# Fitting a minibinder to a Sorangium carrier domain

The starting design is an 81-residue minibinder that lays two of its helices against the target, a carrier domain-containing protein from Sorangium.

Starting design: PNVKSRIQWRLYRRFKDEAENDPEAWVAFKKILDAVEEAEYDDEDEDEVVDELARRFNEDAKRYKAEMAEKRRRRRRRRRR

Target: MKVRTKADVWRCVLETVEELMEDLDQEPGELTPDLTLMGDLGIKSMDVIHLILLLKDRIGRSLTYKDVFGEEQQPPGDLSLAQLSDLVCRGLRITA

In silico complex, binder last:
Amino acid sequence: MKVRTKADVWRCVLETVEELMEDLDQEPGELTPDLTLMGDLGIKSMDVIHLILLLKDRIGRSLTYKDVFGEEQQPPGDLSLAQLSDLVCRGLRITA
Amino acid sequence: PNVKSRIQWRLYRRFKDEAENDPEAWVAFKKILDAVEEAEYDDEDEDEVVDELARRFNEDAKRYKAEMAEKRRRRRRRRRR
Repeated sequence: MKVRTKADVWRCVLETVEELMEDLDQEPGELTPDLTLMGDLGIKSMDVIHLILLLKDRIGRSLTYKDVFGEEQQPPGDLSLAQLSDLVCRGLRITA
Repeated sequence: PNVKSRIQWRLYRRFKDEAENDPEAWVAFKKILDAVEEAEYDDEDEDEVVDELARRFNEDAKRYKAEMAEKRRRRRRRRRR
């Protein structure tokens, strides 16, 4: 299945976060759009890189860290799953 | 998985612990992974590419640390005027 819509991206983000949390041996419960990566889920800065690698492999499309977060000289700040999904959509140029 | 993904995961597993605790290493590392995503590789080049990129990561991390140390020295000199 190709990823074409914002809903497709959201589904991929959820599945990817579940895979990441399993890799970290954690059980986050139900994932909702307002949960935050660092504050709520306890994810560290390298886990965000881990997440991007899993996500691009799942989507099957090229995606760089800078496509999602821009050119930064420091590790990312916190964000919600909804914010992450929106940034990924922007990186993939998905508007619908 | 394609050769780019294999290269990226090999580098990730090798350097995640170092980059986790070192902001300058983290910056160097994410840039290396993005460079891999943007490049083209043949399957037979994988081992050589991983080794070369590991060397580049170590050099870039050292360079970024030196740049930040120099910036702190410039700020200290300006404050002392």

All structures and binding effects described here come from computation, and none is an experimental result.

On binder helix 1, Gln8, Trp9 and Tyr12 cover a largely hydrophobic face of the target formed by Met46, Ile49, His50, Leu53 and Leu54. On binder helix 2, Trp26 and Lys30 meet target Tyr65 and the loop around Gln73, while Asp34, Glu37 and Glu38 line the target stretch from Ser62 to Lys66.

Every substitution is in the binder. Each mutant is made from the running best, initially the starting design, and compared with it.

## Helix 1 and the loop around target Gln73

Q: What happens when Tyr12Phe, Asp34Trp and Glu38Ser are made together?

A: Computed binding goes down sharply. Phe12 keeps the tyrosine's nonpolar contacts but has no hydroxyl to bond with target His50. Trp34 gives up the aspartate's hydrogen bonds to the backbone of target Tyr65 and Lys66, lying instead against Lys66, Gly70 and Glu71. Ser38 loses the salt bridge to target Lys66, and binder Glu37 lets go of target Ser62 and Leu63. The disrupted polar network is a likely cause, though no single substitution can be blamed.

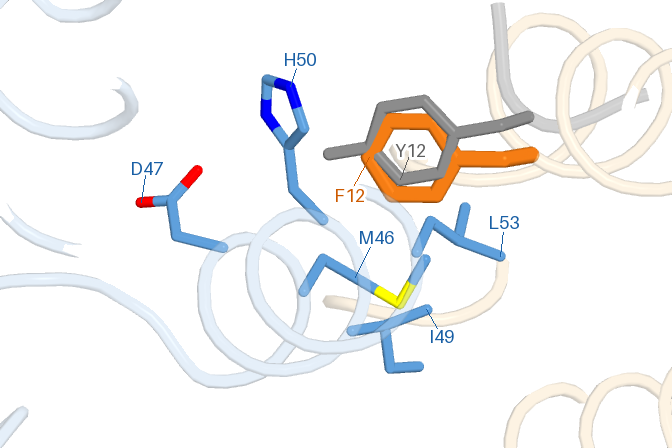
Tyr12Phe near target Met46, Ile49, His50 and Leu53, with the old side chain gray, the new one orange and target residues blue. Only one of the repeated predictions is pictured each time, with dashes for its possible hydrogen bonds; a bond that most other predictions lack is treated as absent in the text.

Q: How does Tyr12Arg fare on its own?

A: The predicted loss is large. The tyrosine ring rests among target Met46, Ile49, His50 and Leu53, whereas the arginine mutant cannot be placed reliably on the target. A flexible, charged side chain probably makes a poor replacement for a flat ring in such nonpolar surroundings.

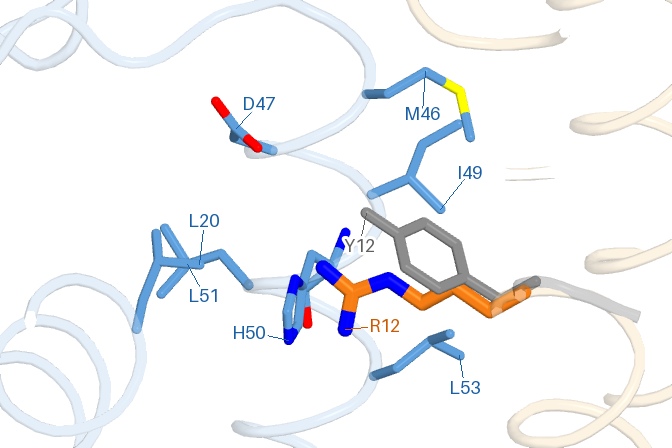
Tyr12Arg laid onto the earlier design's pose, near target Met46, Ile49, His50 and Leu53.

Q: What does Val27Leu do in helix 2?

A: Computed binding goes up, and this mutant becomes the running best. Leucine touches target Gln73 just as valine does, while binder Trp26 loses contact with target Ser45. These contacts do not explain the gain. Leucine favors helices more than the branched valine does, so it may steady helix 2.

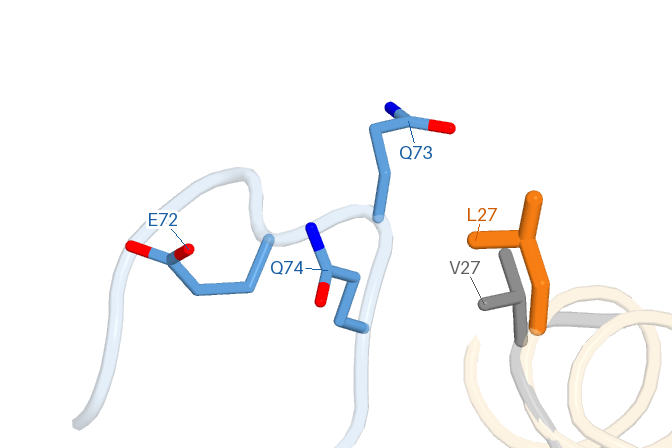
Val27Leu beside target Glu72, Gln73 and Gln74.

Q: What follows from Ser5Ala, Trp9Gln and Tyr12Arg in helix 1?

A: The predicted effect is strongly negative, and the binding arrangement becomes uncertain. In the running best, Ser5 and Trp9 hydrogen-bond to target Asp57, and Trp9 and Tyr12 cover the target's hydrophobic face. Both rings are now gone. Since Tyr12Arg is already damaging alone, this mutant says little about the other two substitutions.

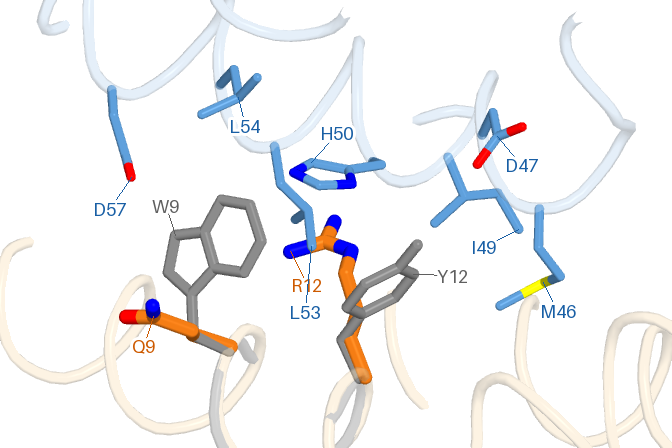
Tyr12Arg and Trp9Gln laid onto the earlier design's pose, near target His50, Leu53, Leu54 and Asp57.

Q: How does Leu27Lys compare with the running best?

A: It brings a predicted loss. Lysine replaces the leucine's nonpolar contact with target Gln73 by a hydrogen bond to the same residue. At the rim, such a bond competes with water and restrains a flexible side chain, so it may be worth little. Leu27 stays.

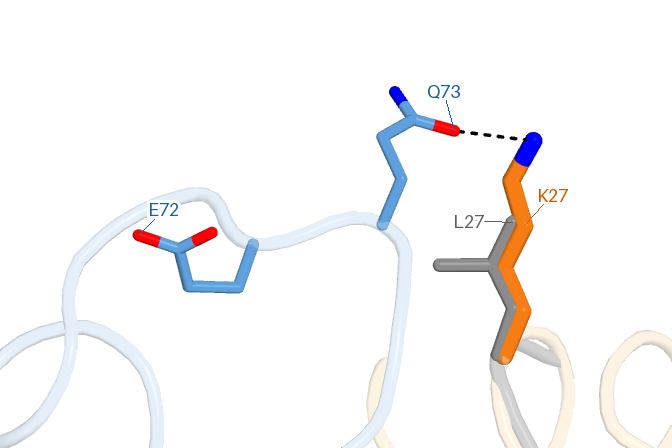
Leu27Lys beside target Glu72 and Gln73.

## Charges and rings along both helices

Q: What is the effect of Lys16Glu, Glu20Asn and Glu37Lys?

A: Computed binding falls steeply, and no dependable model of the complex emerges. Before the change, Lys16 only grazes target Met46, Glu20 bonds to that residue's backbone, and Glu37 forms a salt bridge with target Lys56 and hydrogen bonds with Ser62 and the Leu63 backbone. A lysine facing Lys56 would turn attraction into repulsion. That is plausible as a cause, but it is not tested alone.

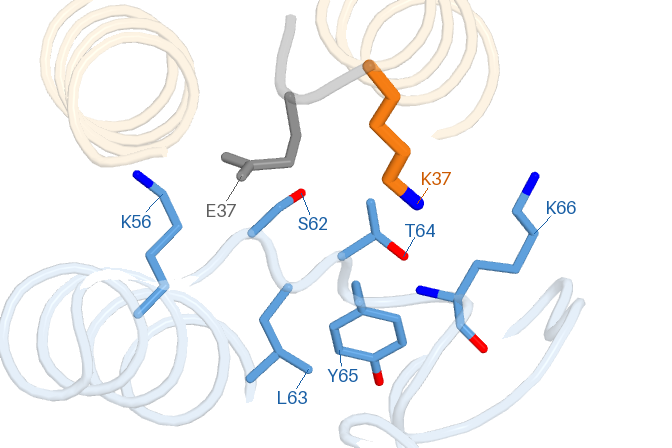
Glu37Lys laid onto the earlier design's pose, near target Lys56, Ser62, Leu63 and Thr64.

Q: How do Tyr12Asp, Lys30Arg and Asp34Val fare together?

A: The result is a large predicted loss, with no trustworthy placement of the binder. Asp12 would bring a charge to the hydrophobic face that the tyrosine covers. Val34 cannot make the aspartate's hydrogen bonds to the backbone of target Tyr65 and Lys66. Either could be costly, and the effect of Arg30, which keeps the positive charge beside target Tyr65, cannot be separated from theirs.

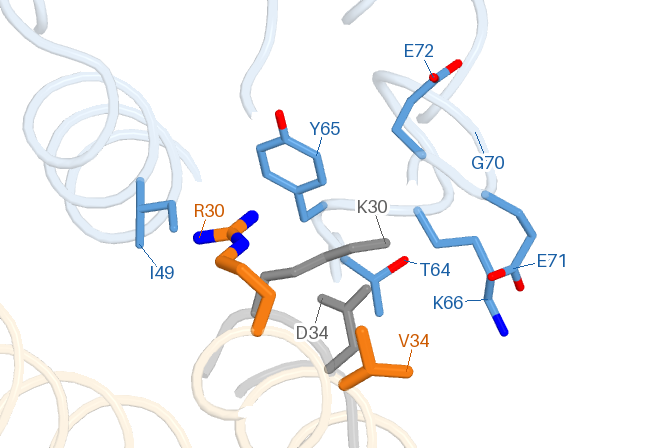
Lys30Arg and Asp34Val laid onto the earlier design's pose, near target Thr64, Tyr65, Lys66 and Glu72.

Q: What comes of Trp9Leu, Trp26Phe and Lys30Glu?

A: The predicted effect is heavily negative. Leu9 loses contact with target His50 and the hydrogen bond to Asp57. Phe26 keeps target Met46 and Ile49 but no longer reaches Tyr65, Gln74 or Pro75. Glu30 makes no lasting contact, whereas lysine touches target Tyr65 and bonds to the Glu72 backbone. Binder Tyr12 also slips off target Ile49 and Leu53, suggesting that the substitutions together loosen both helices.

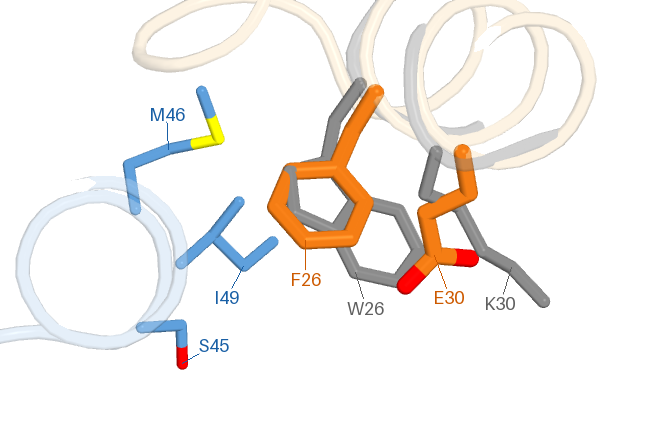
Trp26Phe and Lys30Glu, with the old binder laid onto the new pose, near target Ser45, Met46 and Ile49.

Q: And Trp9Met, Ala19Gly and Lys30Arg?

A: Computed binding goes down. Arg30 keeps the lysine's contacts and adds a salt bridge to target Glu71. However, Met9 gives up target Leu54 and Asp57, Gly19 lacks the methyl group that rests on target Met46, and binder Tyr12 again leaves target Ile49 and Leu53. The thinner hydrophobic cover may outweigh the new salt bridge.

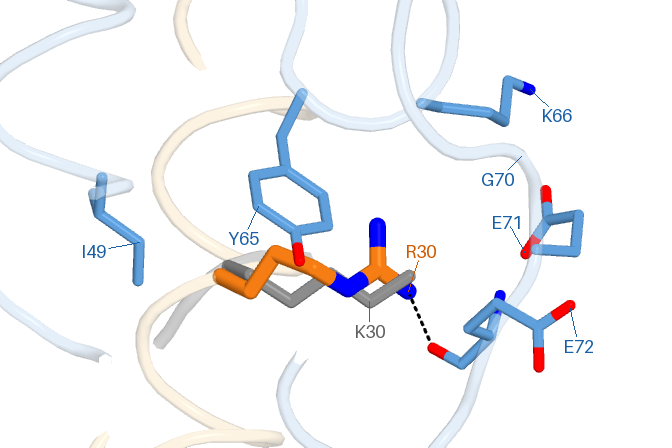
Lys30Arg near target Tyr65, Glu71 and Glu72.

## Around target Lys56 and Tyr65

Q: What does Asp34Gly do by itself?

A: It causes a large predicted loss. Aspartate lies against target Thr64 and Tyr65 and accepts hydrogen bonds from the backbone of Tyr65 and Lys66, while glycine holds no stable contact. Binder Leu27, Phe29 and Glu37 lose contacts too. The carboxylate probably anchors helix 2, a role that the tryptophan and valine tried earlier could not fill either. Glycine may also weaken the helix.

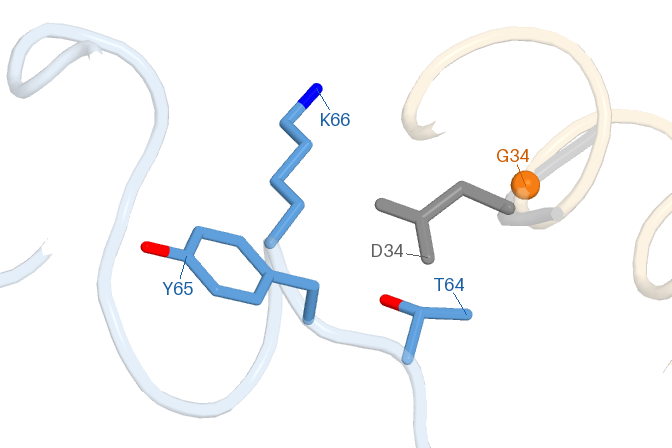
Asp34Gly beside target Thr64, Tyr65 and Lys66.

Q: What is the outcome of Gln8Pro?

A: Computed binding drops a long way. Glutamine rests on target Leu53 and hydrogen-bonds to Lys56, whereas proline only brushes them. Proline also lacks the backbone NH that a helix needs, so distortion of helix 1 may add to the cost of the lost contacts.

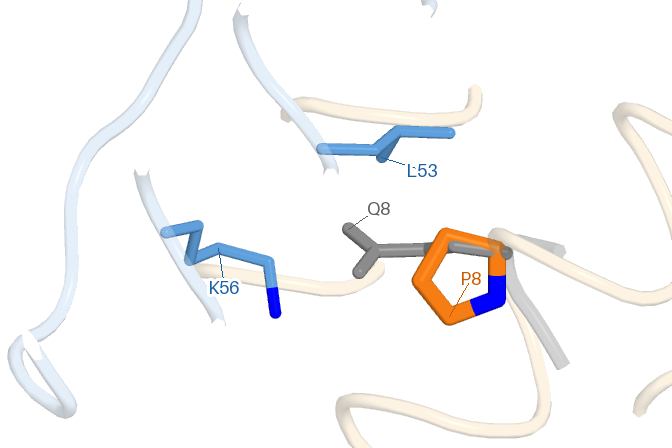
Gln8Pro beside target Leu53 and Lys56.

Q: How does Lys30Tyr fare?

A: The predicted effect is neutral, so Lys30 stays. Tyrosine preserves the contact with target Tyr65 and the hydrogen bond to the Glu72 backbone, and adds contact with Ile49. Binder Lys31 gains a salt bridge to target Glu71. A positive charge at position 30 thus seems optional if the side chain has reach and can donate a hydrogen bond.

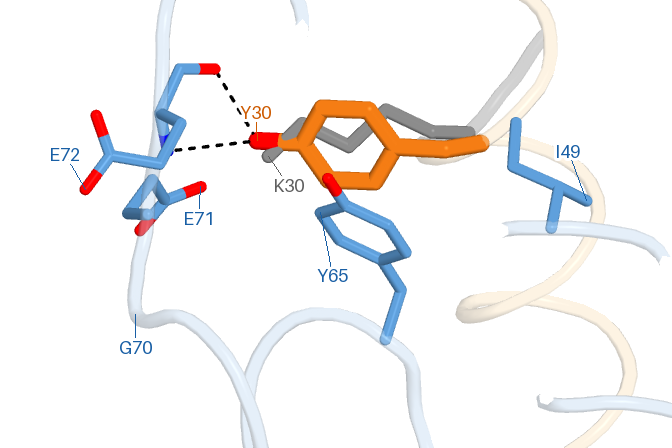
Lys30Tyr near target Ile49, Tyr65, Glu71 and Glu72.

Q: What happens with Trp26Glu, Phe29Leu and Lys30Arg?

A: There is a predicted gain, and all three enter the running best. Glu26 gives up the tryptophan's contacts with target Tyr65, Gln74 and Pro75, but stays against Met46 and Ile49 and hydrogen-bonds to Ser45. Arg30 keeps target Tyr65, reaches Ile49, and bonds to the backbone of both Glu72 and Gln73. Leu29 has little contact with the target, and binder Glu20 loses contacts as well. The smaller side chain at 26 may make room for arginine, but the gain can only be assigned to the set.

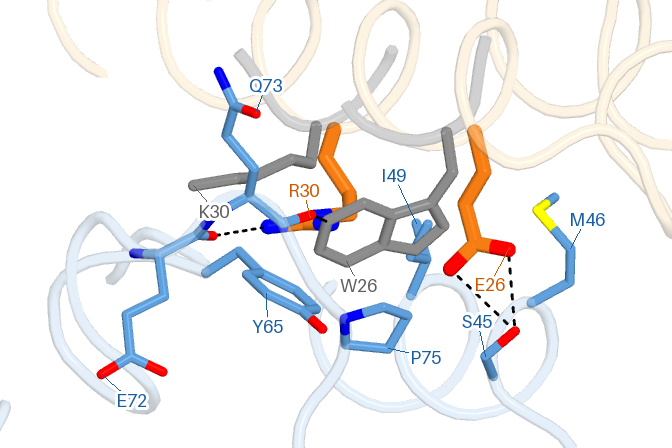
Trp26Glu and Lys30Arg near target Ser45, Met46, Ile49, Tyr65, Glu72 and Gln73.

## Helix 1, helix 3 and target Lys66

Q: What does Trp9Met do alone?

A: Computed binding holds about level, and Trp9 is retained. Methionine still covers target His50 and Leu53 but loses Leu54 and the bond to Asp57. New hydrogen bonds, from binder Ser5 to target Lys56 and from binder Tyr12 to the target Met46 backbone, may compensate. The earlier loss with Trp9Met may therefore stem from Ala19Gly or from that combination, although the surrounding design has since changed.

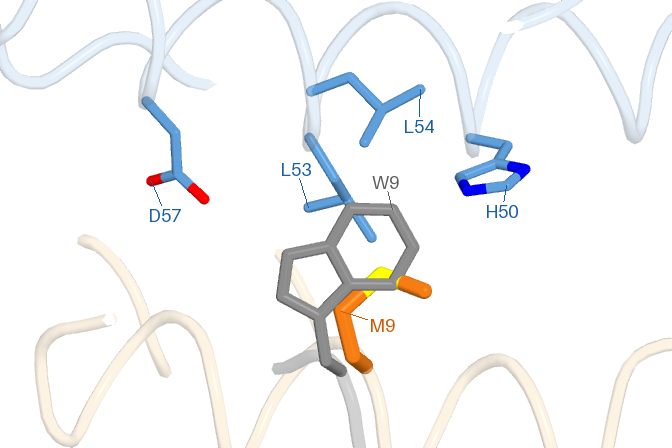
Trp9Met near target His50, Leu53, Leu54 and Asp57.

Q: What is the effect of Arg73Ala in binder helix 3?

A: There is no appreciable predicted change, and the substitution is not kept. Neither arginine nor alanine makes lasting contact with the target, which fits a position outside the interface.

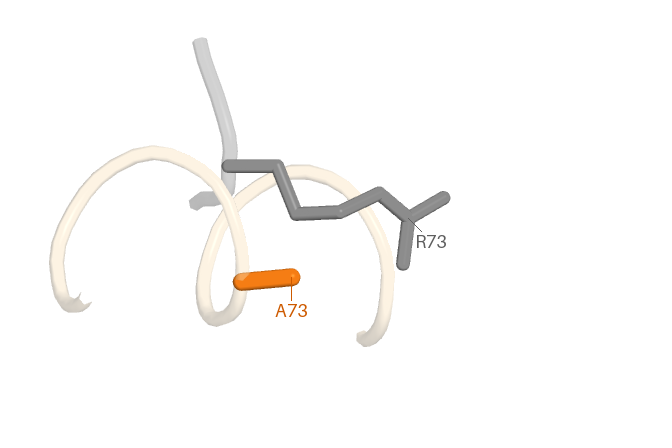
Arg73Ala, with no target residue close enough to be drawn.

Q: How does Glu38Gln compare?

A: The predicted effect is close to nil, so Glu38 stays. The salt bridge to target Lys66 gives way to a contact with Thr64. This charge pair seems dispensable, perhaps because water competes for it at the edge of the interface.

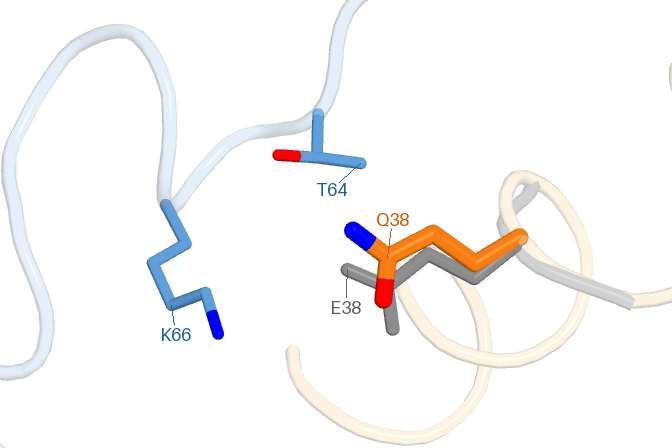
Glu38Gln beside target Thr64 and Lys66.

Q: What results from combining Trp9Met, Arg56Gln and Arg77Ala?

A: Computed binding is essentially unchanged, and none is carried forward. Met9 behaves as it does alone, keeping target His50 and Leu53 while losing Leu54 and Asp57. Binder positions 56 and 77, in helix 3, have no stable target contact before or after, so they appear to add nothing to the exchange.

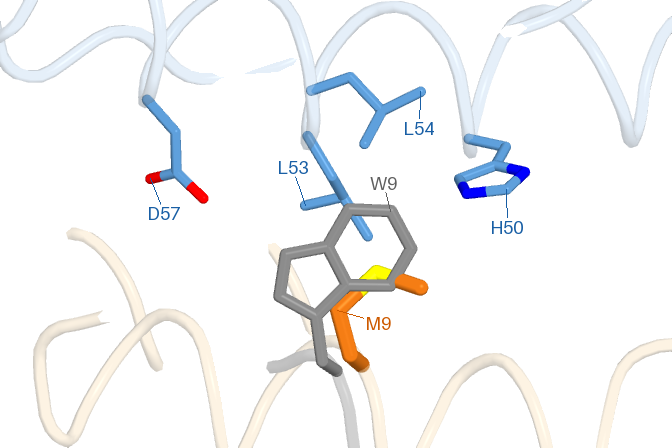
Trp9Met near target His50, Leu53, Leu54 and Asp57.

## What this target wants from a binder

The best design overall carries Trp26Glu, Val27Leu, Phe29Leu and Lys30Arg. Its predicted binding is better than that of the start, and its interface is modelled with confidence.

Final design: PNVKSRIQWRLYRRFKDEAENDPEAELALRKILDAVEEAEYDDEDEDEVVDELARRFNEDAKRYKAEMAEKRRRRRRRRRR

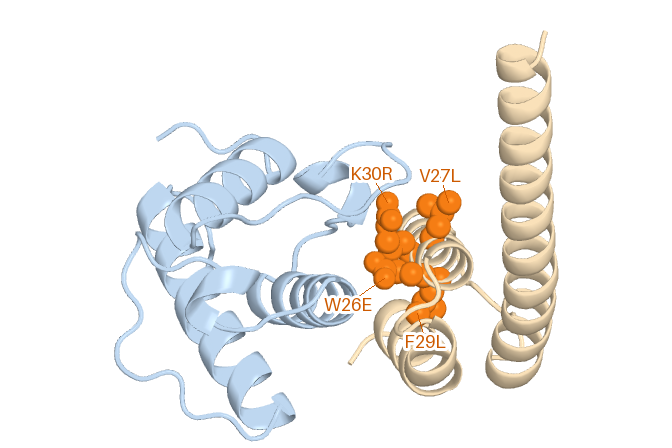
The final complex, with the target pale blue, the binder pale orange and the side chains that differ from the start as orange spheres.

On helix 1, the predictions favor nonpolar cover for target Met46, Ile49, His50 and Leu53. Binder Tyr12 is central, probably through its ring, since its hydrogen bond to His50 is absent from the final model. Position 9 accepts tryptophan or methionine, and Gln8 supplies a bond to target Lys56 while suiting the helix.

On helix 2, they favor polar groups that meet the target's backbone. Binder Asp34 bonds to that of Tyr65 and Lys66, and a long donor at position 30 reaches that of Glu72. Arg30 does best in company with Glu26 and Leu29, and leucine is preferred to valine or lysine at 27. Glu37 is worth keeping opposite target Lys56, though it is never tested alone. The charge at 38 and the arginines tested in helix 3 appear to matter little.

The predictions argue against a charge at binder position 12, proline at 8 and removing the carboxylate at 34. With less certainty, because these substitutions come only in groups, they also discourage glycine at 19 and reversing the charge at 30 or 37.